Engineer: How does a nanobody grip a surface where small hydrophobic side chains lie among acids and exposed backbone? The target is an alpha/beta fold hydrolase from Actinomycetes, possibly one domain of it.

Target: MPKIGRFKNEASKQAYESIYRELEGTWPVPSTQLDVPTSFGTTHVRRSGTGTETPIVLLHAVGANCLQWHIVIEDLCRDRVVYALDTIGTAGRSVQTAPLTGESDFATWVGEVLNELGVDRVHLVGYSHGAWHAVLVSCA

Starting nanobody: QVQLVESGGGLVQAGGSLRLSCAASGSIVSDYIMGWYRQAPGKQRELVAAIGRGRFTNYADSVKGRFTLSRDNAKNTVYLQMNSLKPEDTAVYYCNVHWHVDYWGQGTQVTVSS

Predicted complex (target, then binder):
């Protein structure tokens, strides 16, 4: 079987989950959590905001999780829904169940998440090549 | 508003089977995520299985191969077939529907005796 991201052992998993909970307490606005099924596994998504402007989907930097956005989320979700994702295959609450290799699989995974969220347009914000990027994506 | 009606819980001996059902009513359209979570005493609620709008189904590692989630969109109902039950499957099982917001059932007790 191709490799799937996993913690080294239960102790490492528990330590990370403890830190995750501490960071979760810093989230400055009401939020709900979703477990979104995809062909690569379940993607954990934190949804904030209730406005009607084009939603934002946030992809965290390598080595982080969706809670890195705690500093900016209050500003971003003032007039719109913001979805912060735990990238599948990395540490966080997403659970990978199939290999994800290369940019093609990553794009497929993102597309599956957007489809499951039921949005028709989003600002997709991600980190690539040492910089943050924002792209308007139509999901129809 | 959406209302969720869970059924099918109960007491069963280890190795036995149960089938849970969750019927959603109210103003739901057909494009929603449904699933089952469970919570044992003193533990956090954990995902058991979920099925998405795109028909992807994901299972917790602890139930994979033993539990099967299926969905009847015409009835807005999901079913969780639980086979080869173990005492560690004992928990309150909650149906969840995500459509704009989260909706939760009241829970149904599953008790697996050794």
């Amino acid at each position: 079987m191709p490799k799937i991201g996993r913690f080294k052992n239960e102790a490492s998993k528990q330590a990370y989950e403890s830190i995750y909970r501490e960071l979760e307490g810093t989230w400055p606005v009401p939020s709900t959590q979703l477990d979104v099924p995809t062909s690569f596994g379940t993607t954990h998504v934190r949804r904030s905001g209730t406005g009607t402007e084009t939603p934002i989907v946030l992809l965290h930097a390598v080595g982080a999780n969706c809670l890195q956005w705690h500093i900016v989320i209050e500003d971003l979700c003032r007039d719109r829904v913001v979805y912060a994702l735990d990238t599948i295959g990395t540490a966080g609450r997403s659970v990978q169940t199939a290999p994800l290799t290369g940019e093609s699989d990553f794009a497929t995974w993102v597309g599956e998440v957007l489809n499951e969220l039921g949005v028709d347009r989003v600002h997709l914000v991600g980190y690539s090549h040492g910089a943050w990027h924002a792209v308007l994506v139509s999901c129809a | 508003q959406v209302q969720l009606v869970e059924s099918g819980g109960g007491l069963v001996q280890a190795g036995g089977s149960l089938r849970l059902s969750c019927a959603a009513s109210g103003s739901i359209v057909s494009d929603y995520i449904m699933g089952w979570y469970r919570q044992a005493p003193g533990k956090q609620r954990e995902l058991v299985a979920a099925i998405g709008r795109g028909r992807f189904t994901n299972y917790a590692d602890s139930v994979k191969g033993r539990f099967t989630l299926s969905r009847d969109n015409a009835k807005n109902t999901v079913y969780l077939q639980m086979n080869s039950l173990k005492p560690e499957d004992t928990a309150v099982y909650y149906c969840n529907v995500h459509w704009h917001v989260d909706y939760w059932g009241q829970g149904t007790q599953v008790t697996v005796s050794s």

Analyst: All structures and binding effects here are computed predictions, not measurements. Numbering runs sequentially along each chain. The binder's CDR2 loop meets target Pro37 and Glu116, CDR3 meets target Leu34, and the framework reaches target Asp35.

Engineer: If the binder carried A50P+G54D+F56Y, would binding get stronger?

Analyst: No, it is predicted to weaken sharply, with no reliable bound arrangement. Binder Gly54 hydrogen-bonds to target Glu116, so aspartate there may be repelled. The other mutations, both beside target Pro37, could also contribute.

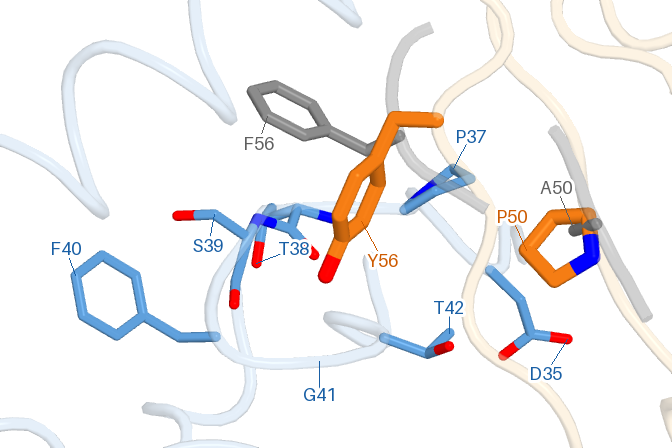
F56Y and A50P overlaid on the baseline pose near target Asp35 and Pro37, with old side chains gray, new ones orange and target residues blue. These views use one predicted model apiece and draw its polar contacts as dashes; the text goes by what most predictions agree on, which may be fewer bonds.

Engineer: Is I51S+G52D an improvement over the baseline?

Analyst: No, a large predicted step backward, without a convincing complex. Binder Ile51 and Gly52 both graze target Pro37. The glycine also borders target Glu116, where an added acid may fit poorly.

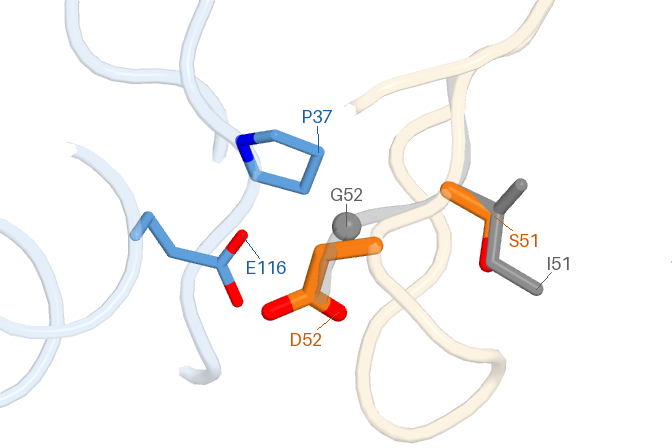
G52D and I51S overlaid on the baseline pose beside target Pro37 and Glu116.

Engineer: What's G54S+H100D+D102S likely to do to binding?

Analyst: Enhance it, by prediction, so this becomes the baseline. Binder Ser54 keeps the backbone hydrogen bond to target Glu116, and its hydroxyl adds bonds to target Asn115 and Glu116. That may outweigh binder position 100 losing its bond to target Arg47, though no mutation is isolated.

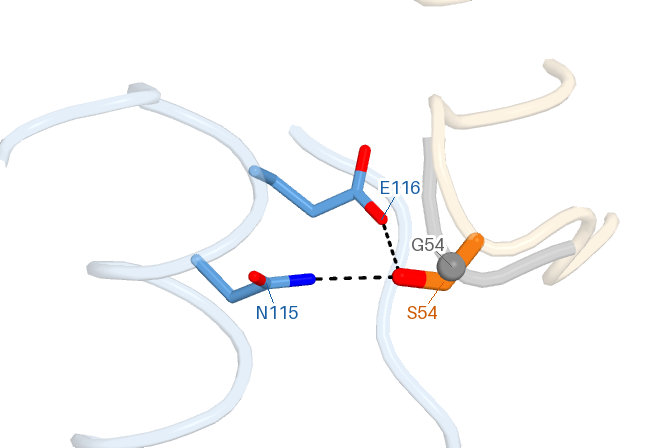
G54S beside target Asn115 and Glu116.

Engineer: What's the verdict on F56A+H98T?

Analyst: Favourable: predicted binding improves, and both carry forward. Binder Ala56 keeps target Pro37 but gives up Thr38, Ser39 and Glu112, while binder Thr98 retains target Leu34. Binder Trp99 gains a backbone bond to target Thr32, although binder Gln44 loses target Arg21. Smaller side chains may let the loops settle differently.

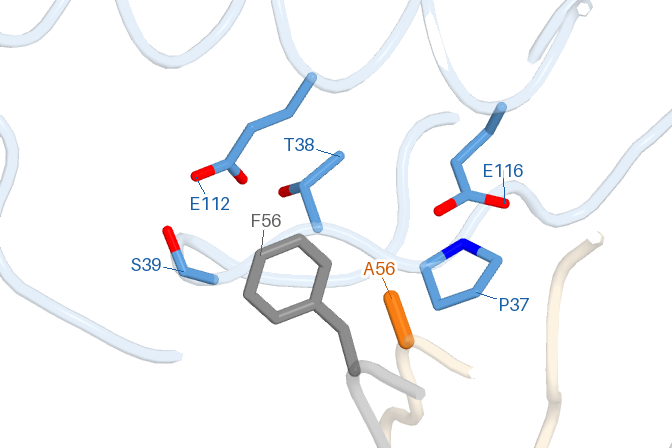
F56A near target Pro37, Thr38, Ser39 and Glu112.

Engineer: Would G52E+D100E+V101I strengthen binding?

Analyst: No, modelled binding falls steeply, and placement becomes uncertain. Glutamate at binder position 52 may crowd target Pro37 and repel Glu116. The other two positions only skim the target in the baseline.

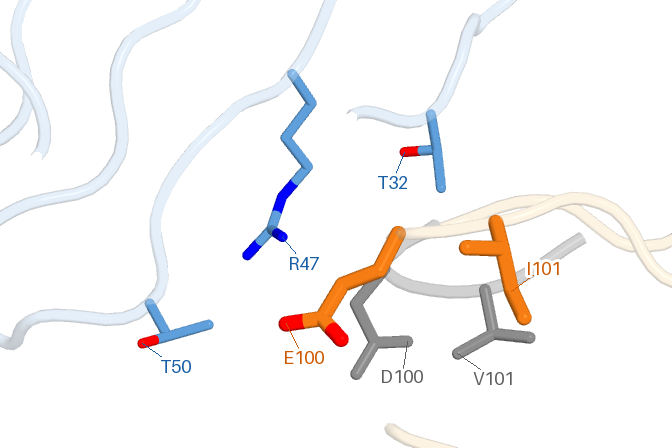
V101I and D100E overlaid on the baseline pose near target Thr32 and Arg47.

Engineer: Does A56F+W99G improve on the baseline?

Analyst: No, it's a predicted step backward. Binder Phe56 recovers its old contacts, but binder Gly99 loses tryptophan's packing against target Leu34 and Leu117, and its backbone bond moves from target Thr32 to Arg47. Restoring the ring apparently cannot compensate, and may itself hurt.

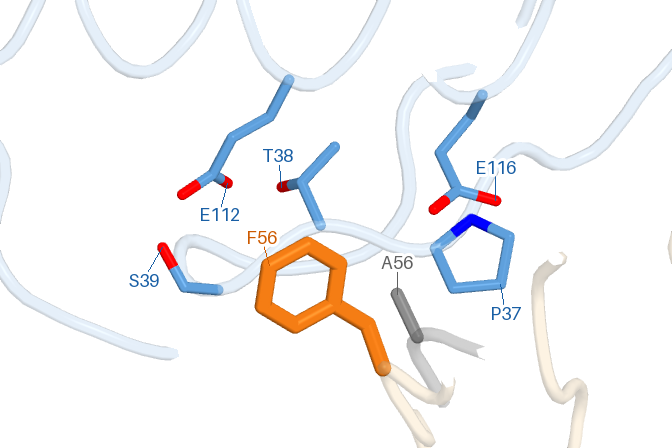
A56F near target Pro37, Thr38, Ser39 and Glu112.

Engineer: What is I33R+R53I+S54Y likely to do?

Analyst: Greatly diminish predicted binding, leaving no dependable pose. Binder Ile33 rests against target Leu34 and Pro37, an awkward setting for a charge. Binder Arg53 and Ser54 hydrogen-bond to the target helix, so several attachments may suffer together.

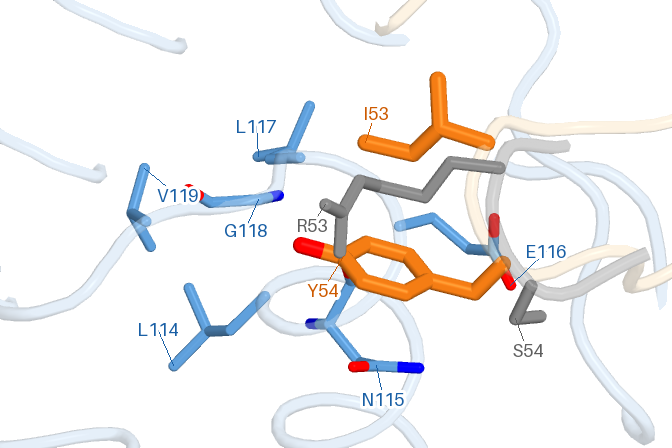
S54Y and R53I overlaid on the baseline pose near target Asn115, Glu116 and Gly118.

Engineer: And the verdict on R53N+W99M?

Analyst: Unfavourable, with much weaker computed binding and no settled complex. Asparagine probably lacks binder Arg53's reach to the target Asn115 backbone. Methionine also replaces the ring lying against target Leu34 and Leu117, and the effects cannot be separated.

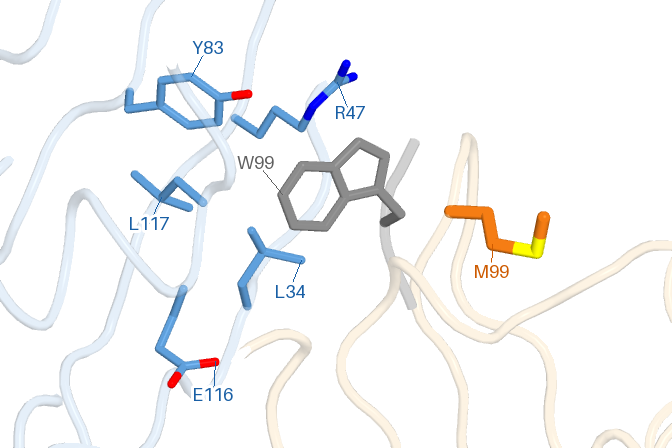
W99M overlaid on the baseline pose near target Leu34 and Leu117.

Engineer: With S54N+W99L, would binding get stronger?

Analyst: No, it is expected to weaken greatly, and no trustworthy pose emerges. Asparagine may not reproduce binder Ser54's short hydroxyl link to target Glu116, while branched leucine may fit target Leu34 differently from flat tryptophan.

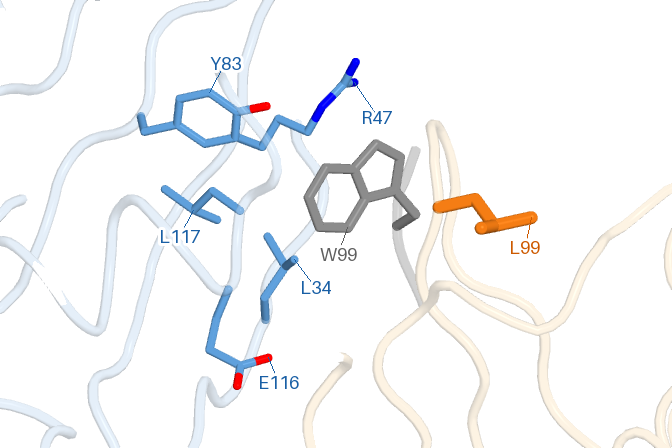
W99L near target Leu34, Arg47 and Leu117.

Engineer: Is S54G+A56I+S102N an improvement?

Analyst: No, a major predicted setback. Binder Ile56 adds packing against target Thr38 and Glu112, and binder Asn102 bonds to the target Gln33 backbone. However, the serine hydroxyl's bond to target Glu116 disappears, as does binder Trp99's bond to target Thr32. Those may matter more than the additions.

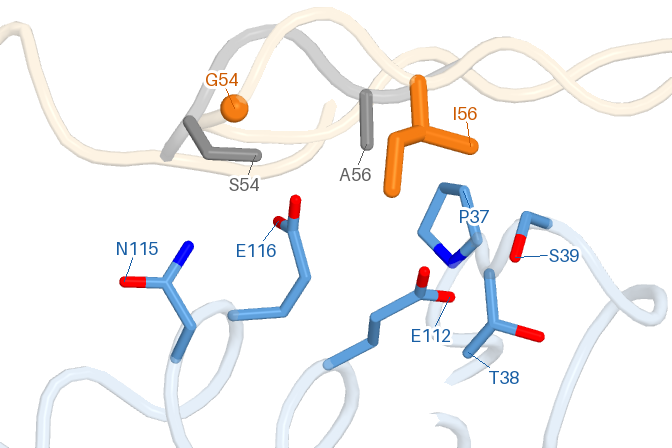
A56I and S54G near target Pro37, Glu112 and Glu116.

Engineer: What should S54G+T98F+W99K do to binding?

Analyst: Diminish it severely, according to the prediction, which cannot place the binder reliably. The hydroxyl goes again, phenylalanine may crowd target Leu34, and lysine could bring positive charge near target Arg47.

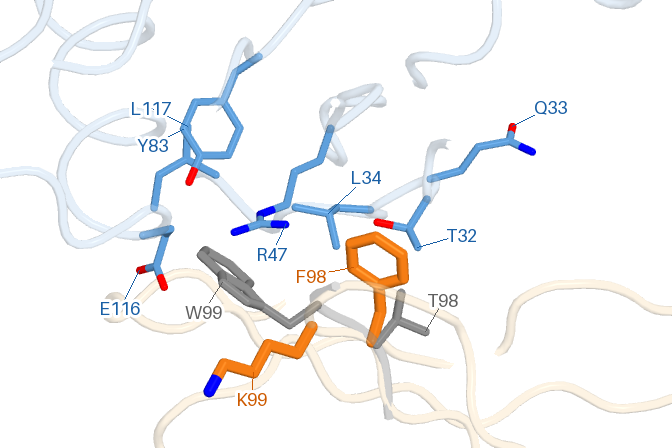
W99K and T98F overlaid on the baseline pose near target Thr32, Leu34 and Arg47.

Engineer: What's the verdict on I28K+W99E?

Analyst: Favourable: computed binding improves, making this the baseline. Binder Glu99 keeps the backbone bond to target Thr32 but loses the packing against Leu34 and Leu117. Binder Ile33 shifts onto target Val36 and Glu116, and binder Ala50 settles against target Pro37. Attraction to target Arg47 is conceivable, but no salt bridge appears, and binder position 28 has no lasting contact before or after. The contacts don't clearly explain the gain.

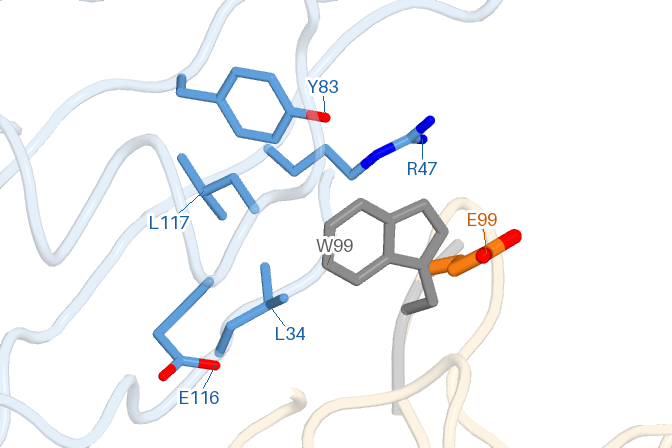
W99E near target Leu34, Arg47 and Leu117.

Engineer: If it carried I33L+I51M+S54Y, would it bind more strongly?

Analyst: No, far more weakly by prediction, with its placement unresolved. Tyrosine may be too bulky for binder Ser54's spot beside target Glu116, and leucine could disturb binder Ile33's fit against target Val36.

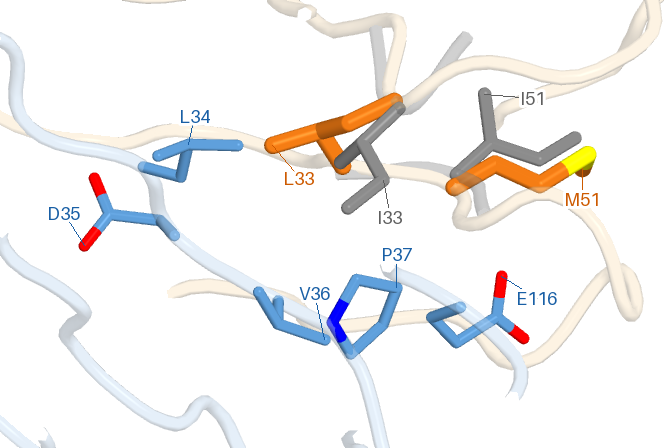
I33L and I51M overlaid on the baseline pose near target Val36, Pro37 and Glu116.

Engineer: Does V29I+S30I+R55G beat the baseline?

Analyst: No, it's predicted to be on par, so the baseline stays. None of these positions steadily contacts the target in either form. Binder Arg53 loses its bonds to the backbone of target Glu116 and Leu117, suggesting those particular bonds are dispensable.

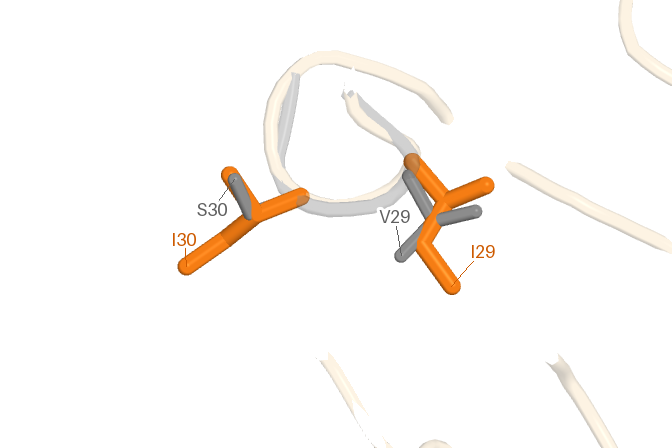
V29I and S30I, with no target residue close enough to draw.

Engineer: What's the likely effect of G52L+T57F?

Analyst: Much diminished binding in the prediction, and no credible docking. Binder Gly52 and Thr57 only brush target Pro37, but light contact need not mean there is room for larger side chains.

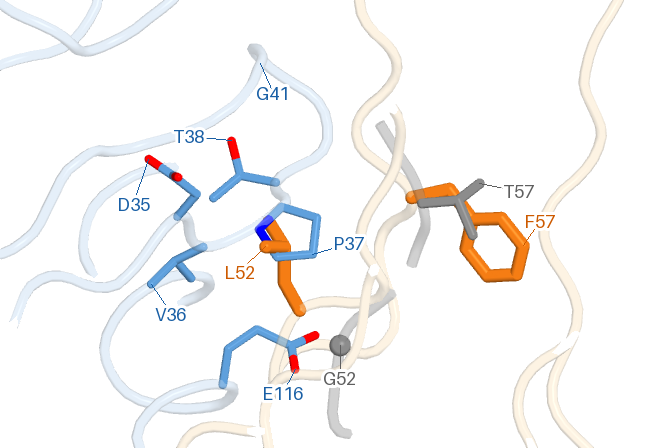
G52L and T57F overlaid on the baseline pose near target Pro37 and Glu116.

Engineer: Your verdict on G52N+T98Q?

Analyst: Unfavourable, with far weaker expected binding and no clear pose. Even a neutral side chain may crowd binder position 52, while glutamine could spoil binder Thr98's compact fit against target Thr32 and Leu34.

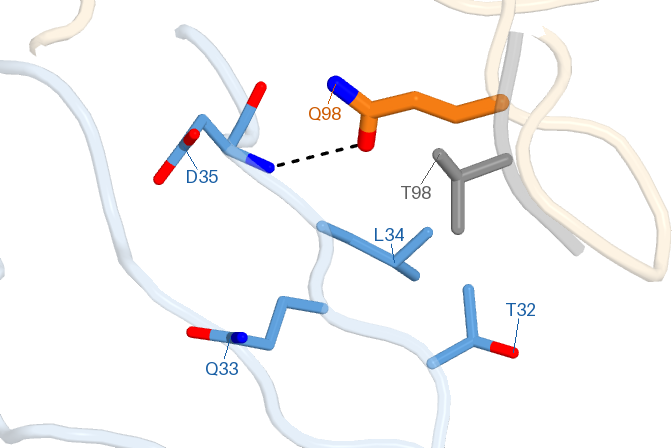
T98Q near target Thr32 and Leu34.

Engineer: Would I51H+G52V make binding stronger?

Analyst: No, predicted binding drops sharply, again without a reliable complex. Both original residues lie lightly against target Pro37. Every replacement of binder Gly52 fares badly, suggesting tight space or a backbone shape that needs glycine, although each comes with other mutations.

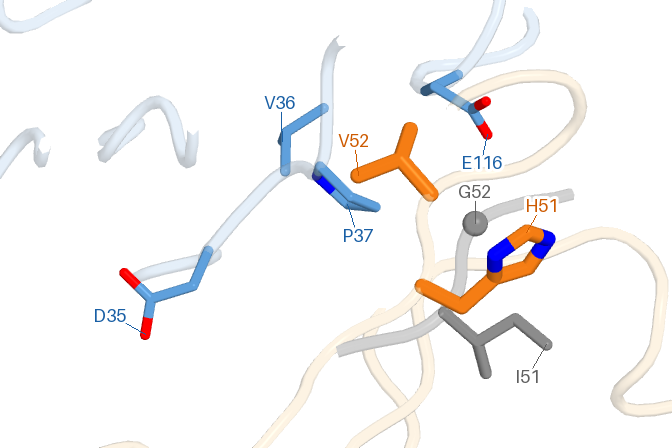
G52V and I51H overlaid on the baseline pose near target Pro37 and Glu116.

Engineer: Which design comes out best overall?

Analyst: The one carrying I28K+G54S+F56A+H98T+W99E+H100D+D102S. Its predicted binding is far better than the starting design's, with moderate confidence in the interface.

Final sequence: QVQLVESGGGLVQAGGSLRLSCAASGSKVSDYIMGWYRQAPGKQRELVAAIGRSRATNYADSVKGRFTLSRDNAKNTVYLQMNSLKPEDTAVYYCNVTEDVSYWGQGTQVTVSS

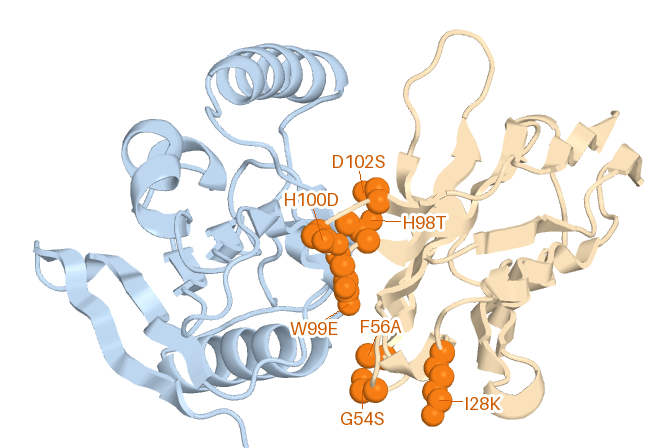
The final complex, with the target pale blue, the binder pale orange and side chains changed from the start as orange spheres.

Engineer: So what does this target want from a binder?

Analyst: The predictions favor small CDR2 residues around target Pro37: binder Ala50, Gly52 and Ala56. At target Glu116, they favor binder Ser54's short hydroxyl, Arg53's long reach and Ile33's hydrophobic packing. Along the target strand bearing Thr32 and Leu34, they favor compact binder Thr98 and a backbone bond from position 99, where glutamate serves without a ring.

Binder Tyr37 and Leu47 meet target Asp35, and binder Asn58 hydrogen-bonds to target Thr38 and Thr42, though no variant tests them.

The predictions disfavor replacing binder Gly52, enlarging positions 54, 56 or 98, or shortening Arg53. Because the mutations come in groups, these preferences remain inferences, but they point toward close fit and well-placed hydrogen bonds over added bulk.